Walking a nanobody across a helical surface of a DUF6262 family protein

The target is a DUF6262 family protein from Streptomyces, and the sequence used here may be only one domain of it. The binder is a nanobody, a single antibody domain that makes most of its contacts through three loops, CDR1, CDR2 and CDR3, held on a framework. Every structure and every outcome described here was computed; none was measured. Residues are numbered sequentially along each chain shown.

Target sequence: MTSSSQRTAQALRARSQRTEAGLVRIKSVVDQLAKSGAPITVAAVARQADVSRTFLYEHAEARNLVAEAILRARGLRARTDQPSTTRWRRPGVNAHSTPRRP

Starting nanobody: QVQLVETGGGLVQPGGSLKLSCAASGSTSGILIMGWYRQAPGKQRELVATMSENGYTYSEDSVKGRFTISRDNAKNTVYLQMNSLKPEDTAVYYCNALVFPGDFIDYWGQGTQVTVSS

In the starting model, the nanobody lay across target helices and a neighboring loop. CDR3 did much of the work. Its Phe100 packed against the target's Val42, Leu56, Tyr57 and Arg63, while Phe104 covered Thr41, Val42, Val66 and Ile70. Binder Asp103 hydrogen-bonded to the backbone of target Val42, and binder Asp106 formed a salt bridge with target Arg74. From CDR1, Ile33 packed on target Ala67 and Leu71, and Leu32 on Arg63. From CDR2, Thr50 touched Leu71 and Glu53 paired with Arg63. This design was the first baseline. Each trial altered the current baseline, and a variant replaced it only if it ranked higher.

Trial 1 made the replacement p.Asn54Glu in CDR2. It ranked level with the baseline, which was kept. Asn54 had only grazed target Asn64, whereas Glu54 hydrogen-bonded to it. The binder also shifted, bringing Ile33 and Ser52 against target Trp88. These added contacts did not translate into a predicted gain, and the model does not show why.

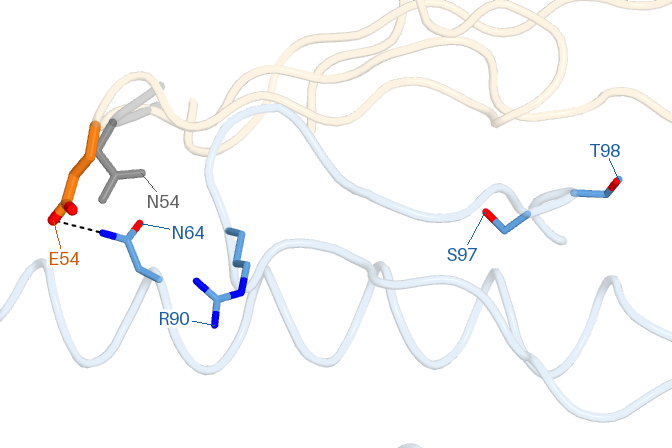
Close-up of p.Asn54Glu near target Asn64 and Arg90, with the old side chain in gray, the new one in orange and target residues in blue. Throughout, dashed lines are the polar contacts of just the one model drawn; a bond that most other predictions lack is treated as absent in the text.

Trial 2 made p.Asp103Asn in CDR3. By the score, the variant was neither superior nor inferior, so Asp103 stayed. Asn103 kept the hydrogen bond to the backbone of target Val42 but lost the packing on Thr41 and Val42. The likely reason for the small effect is that asparagine, though uncharged, is similar in size and still polar enough to hold that bond.

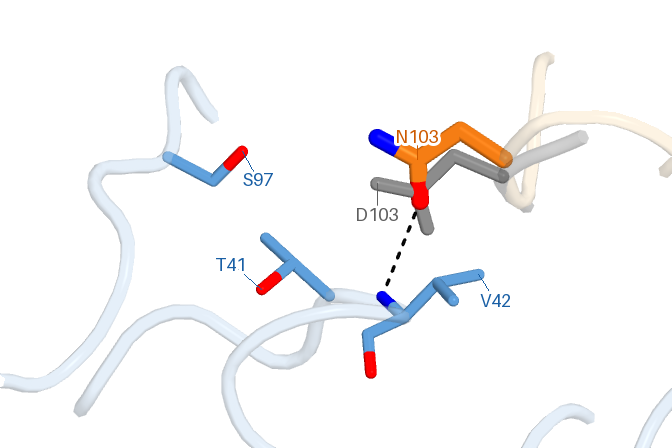
Close-up of p.Asp103Asn beside target Thr41 and Val42, with the old binder laid onto the new pose.

Trial 3 made p.Ile33Tyr in CDR1. The predicted effect was neutral, and the baseline did not change. Tyr33 packed on the same two target residues as Ile33 had, Ala67 and Leu71, while Phe104 elsewhere in the binder lost its contact with Thr41. Both side chains can offer nonpolar surface to this patch, which may be why the exchange mattered so little.

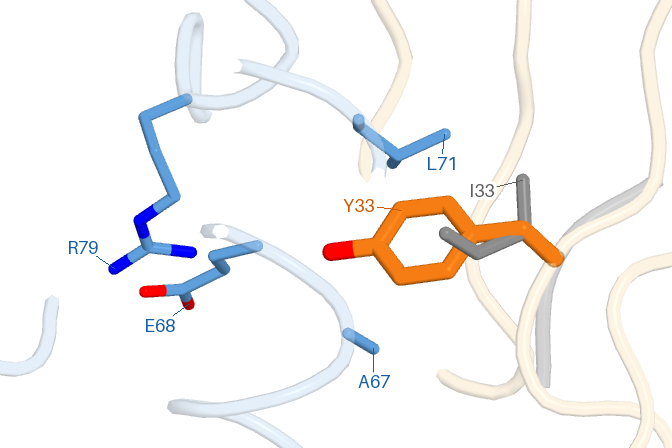
Close-up of p.Ile33Tyr over target Ala67 and Leu71, with the old binder laid onto the new pose.

Trial 4 combined p.Tyr56Trp + p.Asp103Leu + p.Asp106Gln. It ranked far lower, and none of the three was carried forward. In the baseline, Tyr56 sat at the edge of target Glu68, Asp103 held the backbone of Val42, and Asp106 paired with Arg74. The model could not place the variant reliably, so its new contacts cannot be read. Both CDR3 replacements removed a negative charge, and losing the one facing Arg74 may have contributed, but the trial cannot separate the three.

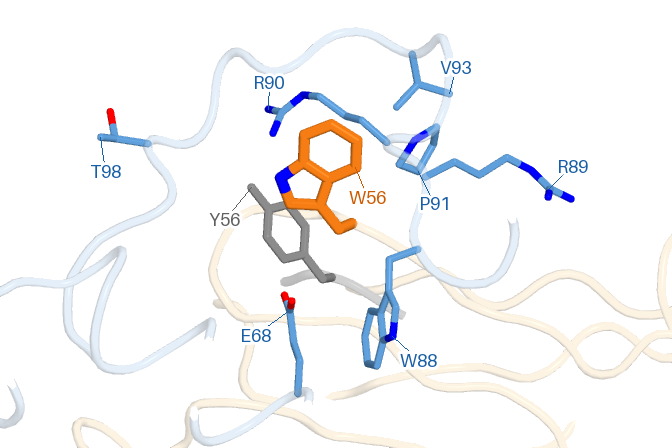
Close-up of p.Tyr56Trp, with target Glu68, Trp88 and Arg90 among the residues drawn.

Trial 5 made p.Phe100Trp in CDR3. The variant and the baseline came out about even, and Phe100 remained. Trp100 still packed on target Leu56, Tyr57 and Arg63 but no longer on Val42. One large aromatic side chain had taken the place of another, which fits a result with no clear change.

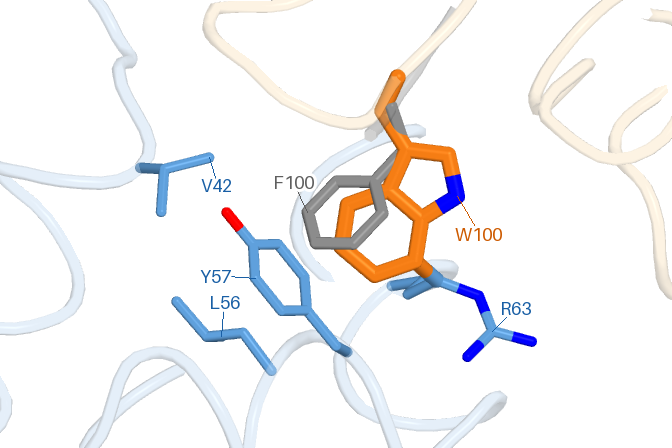
Close-up of p.Phe100Trp against target Val42, Leu56, Tyr57 and Arg63.

Trial 6 combined p.Glu53Phe + p.Tyr56Leu + p.Asp103Asn. The set made no real difference to the ranking and was not adopted. Phe53 gave up the salt bridge with target Arg63 but packed on Arg63, Asn64 and Ala67. Leu56 packed on Glu68, Leu71 and Arg90, where Tyr56 had made only marginal contact. Asn103 was left with loose contacts around Val42. The new nonpolar packing may have offset the lost polar contacts, although the individual effects remain unknown.

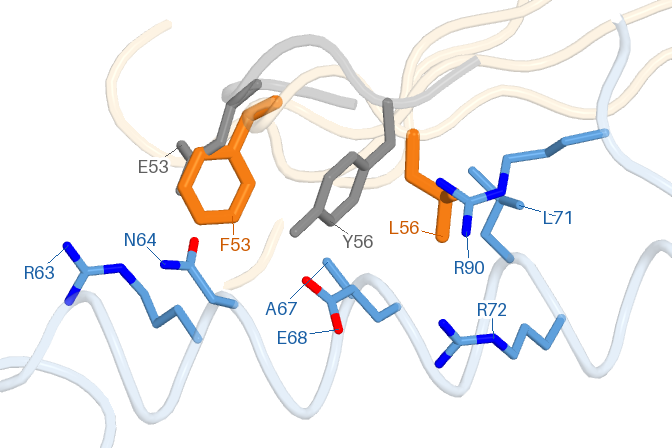
Close-up of p.Tyr56Leu and p.Glu53Phe, with target Arg63, Asn64, Ala67 and Glu68 among the residues drawn.

Trial 7 made p.Leu98Ile in CDR3. Its rank was essentially that of the baseline, which stood. Leu98 had packed on target Ile70, while Ile98 packed on Arg74 instead. Nearby, Asn54 gained packing on Asn64, and Phe104 on Ile40. Leucine and isoleucine are alike in size and polarity, so a small effect is unsurprising.

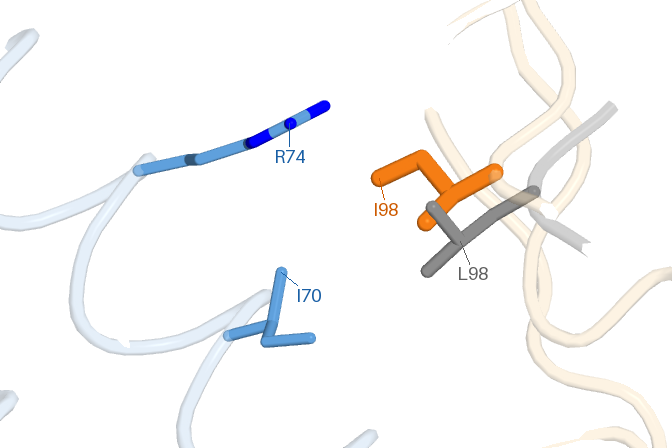
Close-up of p.Leu98Ile near target Ile70 and Arg74.

Trial 8 combined p.Leu32Tyr + p.Gly55Leu + p.Tyr56Trp. The predicted loss was large, and the baseline was retained. Leu32 had packed on target Arg63, Gly55 had no steady contact, and Tyr56 only skirted Glu68. Once more the model gave no dependable placement for the variant. All three new side chains are bulkier than the old ones, so crowding is possible, but the contacts cannot confirm it or point to one replacement.

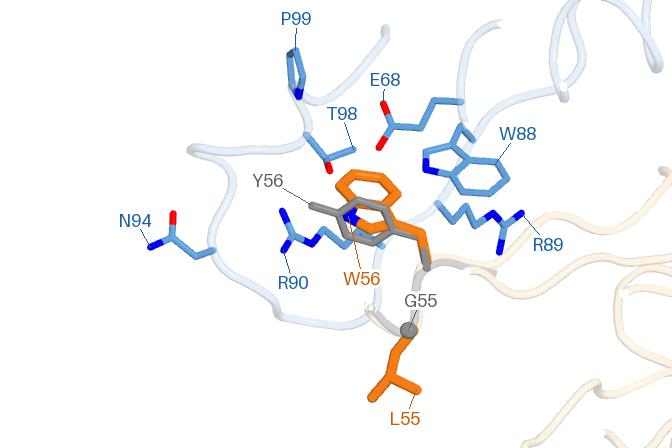
Close-up of p.Tyr56Trp and p.Gly55Leu laid onto the baseline's pose, with target Glu68, Trp88 and Arg90 among the residues drawn.

Trial 9 made p.Asp106Thr in CDR3. The predicted effect was strongly negative, and Asp106 was kept. In the baseline this aspartate formed a salt bridge with target Arg74. The variant had no trustworthy pose, but threonine carries no charge and cannot form that salt bridge, which probably accounts for much of the loss. Here the replacement stood alone, so the result belongs to position 106.

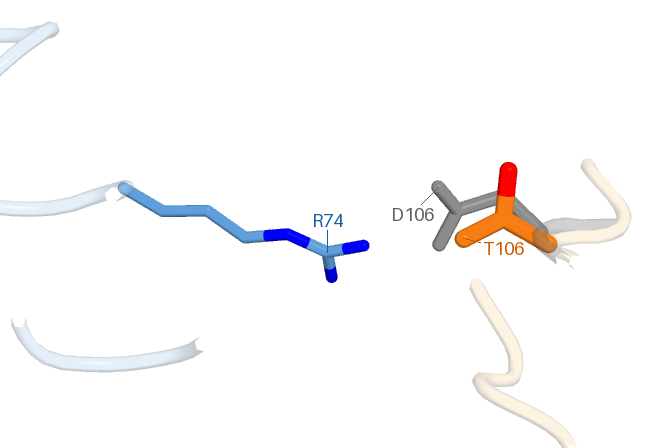
Close-up of p.Asp106Thr laid onto the baseline's pose, facing target Arg74.

Trial 10 made p.Glu53Ile in CDR2. This variant ranked higher and became the new baseline, carrying Ile53. The salt bridge between Glu53 and target Arg63 disappeared, and Ile53 itself made only slight contact with Asn64. Elsewhere, Asn54 hydrogen-bonded to Glu68 and Tyr58 packed on Gly75, while Phe104 lost Thr41. The contacts do not fully explain the gain, though they suggest that the salt bridge at position 53 was dispensable.

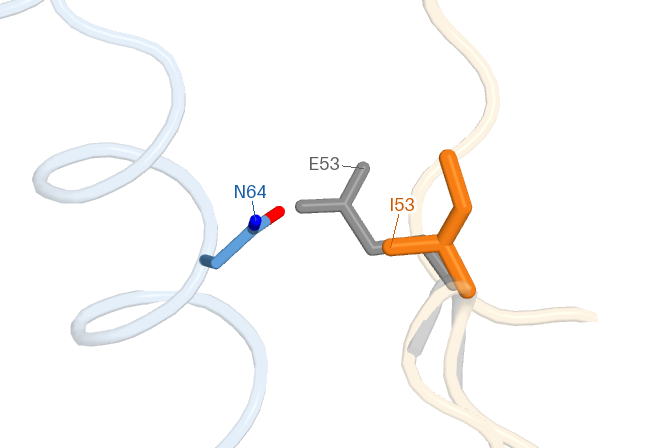
Close-up of p.Glu53Ile near target Asn64, with the old binder laid onto the new pose.

Trial 11 combined p.Tyr56Lys + p.Phe100Ile + p.Phe104Tyr. By the score the set was superior, and all three replacements joined Ile53 in the baseline. Lys56 kept the packing on target Glu68 and added a salt bridge with it. Ile100 made less contact than Phe100, packing on Tyr57 alone, while Tyr104 covered Ile40, Thr41, Val42, Val66 and Ile70. The pairing of opposite charges at Lys56 and Glu68 is a plausible contributor, but the three were never tested apart.

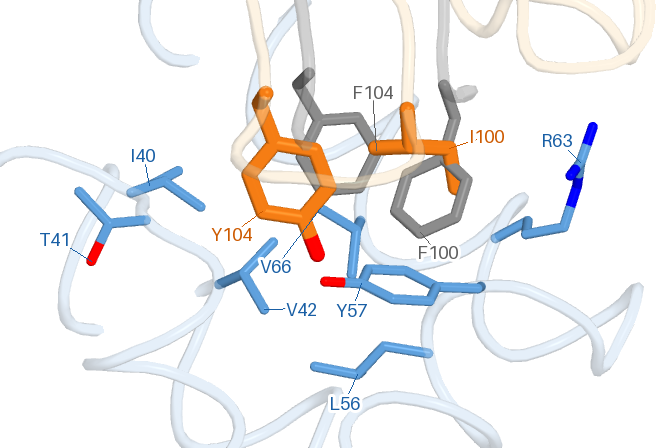
Close-up of p.Phe104Tyr and p.Phe100Ile, with target Thr41, Val42, Tyr57 and Val66 among the residues drawn.

Trial 12 combined p.Tyr58Ile + p.Leu98His + p.Gly102Phe. The modelled interface deteriorated badly, and the baseline was unchanged. Tyr58 had packed on target Leu71, Gly75 and Ala78; Ile58 reached only Leu71. His98 kept the packing on Ile70 and added a hydrogen bond to Arg74. Phe102 lost the hydrogen bond that the backbone of Gly102 had made to Tyr57, and Asp103 no longer bonded to the backbone of Val42. The lost contacts around positions 58 and 102 fit the result, without showing which replacement mattered most.

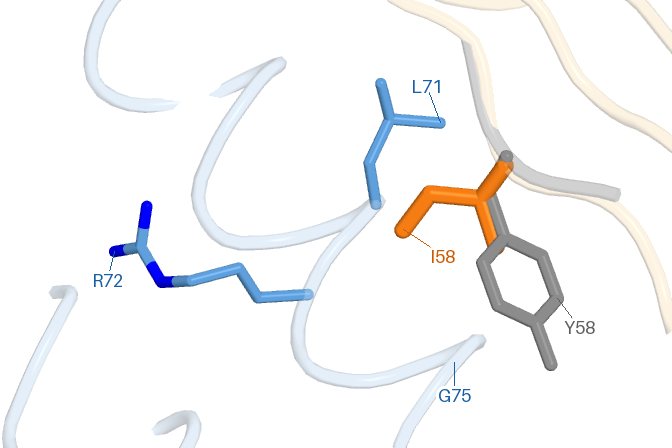
Close-up of p.Tyr58Ile near target Leu71 and Gly75, with the old binder laid onto the new pose.

Trial 13 made p.Tyr58Lys in CDR2. It ranked far lower, so Tyr58 stayed. Lys58 had no steady contact with the target, and the packing on Leu71, Gly75 and Ala78 was gone. Ile33 also lost Ile70, Leu47 lost Arg74, and Asn54 lost its hydrogen bond to Glu68. A charged, flexible chain is probably a poor substitute for an aromatic ring on this largely nonpolar patch.

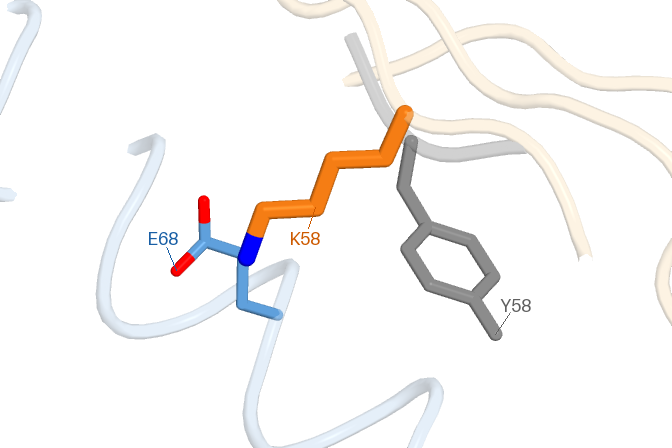
Close-up of p.Tyr58Lys with target Glu68, with the old binder laid onto the new pose.

Trial 14 made p.Asn54Gly in CDR2. The variant showed a predicted gain and became the baseline, adding Gly54 to the earlier replacements. Asn54 had packed on target Asn64 and Glu68 and hydrogen-bonded to Glu68. Gly54 has no side chain to do this, but its backbone hydrogen-bonded to Asn64. The side chain's contacts were apparently not essential, although the model does not make clear why removing them should help.

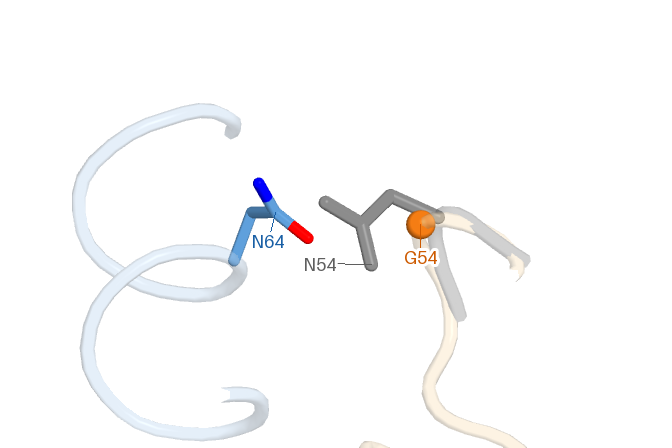
Close-up of p.Asn54Gly beside target Asn64, with the old binder laid onto the new pose.

Trial 15 made p.Ser29Asn in CDR1. The ranking barely moved, and Ser29 remained. Before and after, the backbone of residue 29 hydrogen-bonded to target Arg63. Because that bond does not come from the side chain, changing one small polar side chain for another plausibly had little effect.

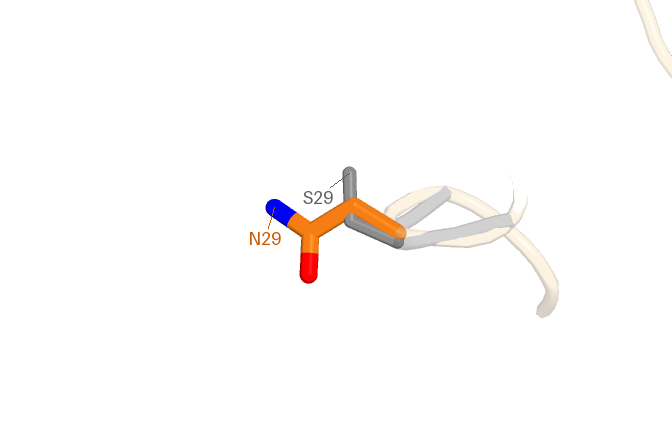
Close-up of p.Ser29Asn, with the old binder laid onto the new pose and no target residue near enough to be drawn.

Trial 16 combined p.Ser29Ala + p.Thr57Ser + p.Tyr58Gly. The predicted effect was heavily negative, and the baseline was kept. Ala29 preserved the backbone hydrogen bond to target Arg63, and Thr57 had made only faint contact with Leu71. Gly58, however, lost the packing of Tyr58 on Leu71 and Gly75. Removing that aromatic side chain is the likeliest cause, given the result for p.Tyr58Lys alone, but this set does not prove it.

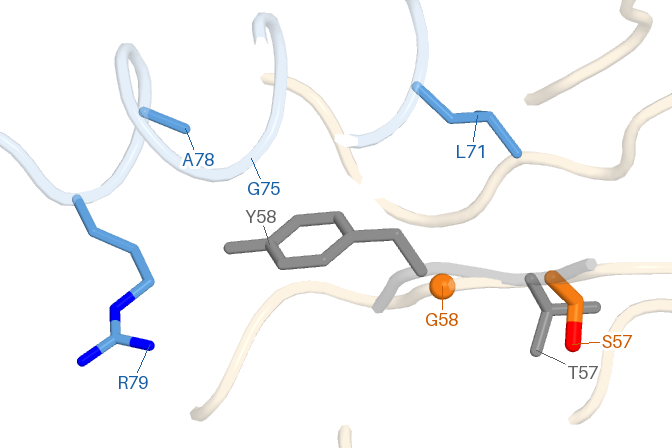
Close-up of p.Tyr58Gly and p.Thr57Ser, with target Leu71, Gly75 and Ala78 among the residues drawn.

The overall best was therefore the design from trial 14, which differs from the start by p.Glu53Ile + p.Asn54Gly + p.Tyr56Lys + p.Phe100Ile + p.Phe104Tyr. It ranked far higher than the starting design, and the model placed its interface with confidence.

Best design: QVQLVETGGGLVQPGGSLKLSCAASGSTSGILIMGWYRQAPGKQRELVATMSIGGKTYSEDSVKGRFTISRDNAKNTVYLQMNSLKPEDTAVYYCNALVIPGDYIDYWGQGTQVTVSS

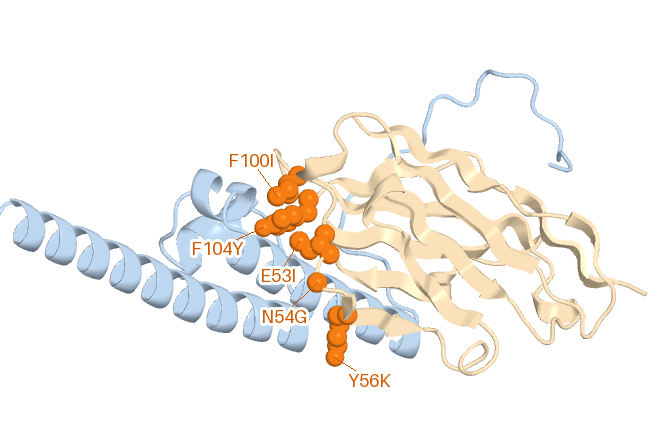
The whole complex, with the target in pale blue, the binder in pale orange and the side chains that differ from the start as orange spheres.

Taken together, the predictions favor a binder that meets this target with a few well-placed charges around a nonpolar core. Position 106 needs a negative charge: Asp106 pairs with target Arg74, and threonine there, tested alone, was strongly disfavored. Position 58 needs an aromatic side chain over Leu71 and Gly75. Lysine failed there on its own, and isoleucine and glycine appeared only in sets that fared badly.

In CDR3, position 104 suits a large aromatic side chain over Ile40, Thr41, Val42, Val66 and Ile70; tyrosine came in with a favorable set, so its own share is uncertain. Position 100 accepts phenylalanine, tryptophan or, within that same set, isoleucine against Tyr57. Position 98 tolerates leucine or isoleucine near Ile70, and position 103 a small polar residue that can bond to the backbone of Val42. Glycine at 102 is the safer choice, since its backbone bonds to Tyr57 and phenylalanine was tried only in a failed set.

In CDR1, position 33 works with isoleucine or tyrosine over Ala67 and Leu71. In CDR2, isoleucine at 53 and glycine at 54 each gave a predicted gain alone, so neither a salt bridge to Arg63 nor a longer side chain at 54 seems necessary. Lysine at 56 is a reasonable match for Glu68, though it was tested only in company. Tryptophan at 56 is best treated with caution, as both sets containing it did poorly. Above all, the predictions advise against giving up the charge at 106 or the aromatic ring at 58.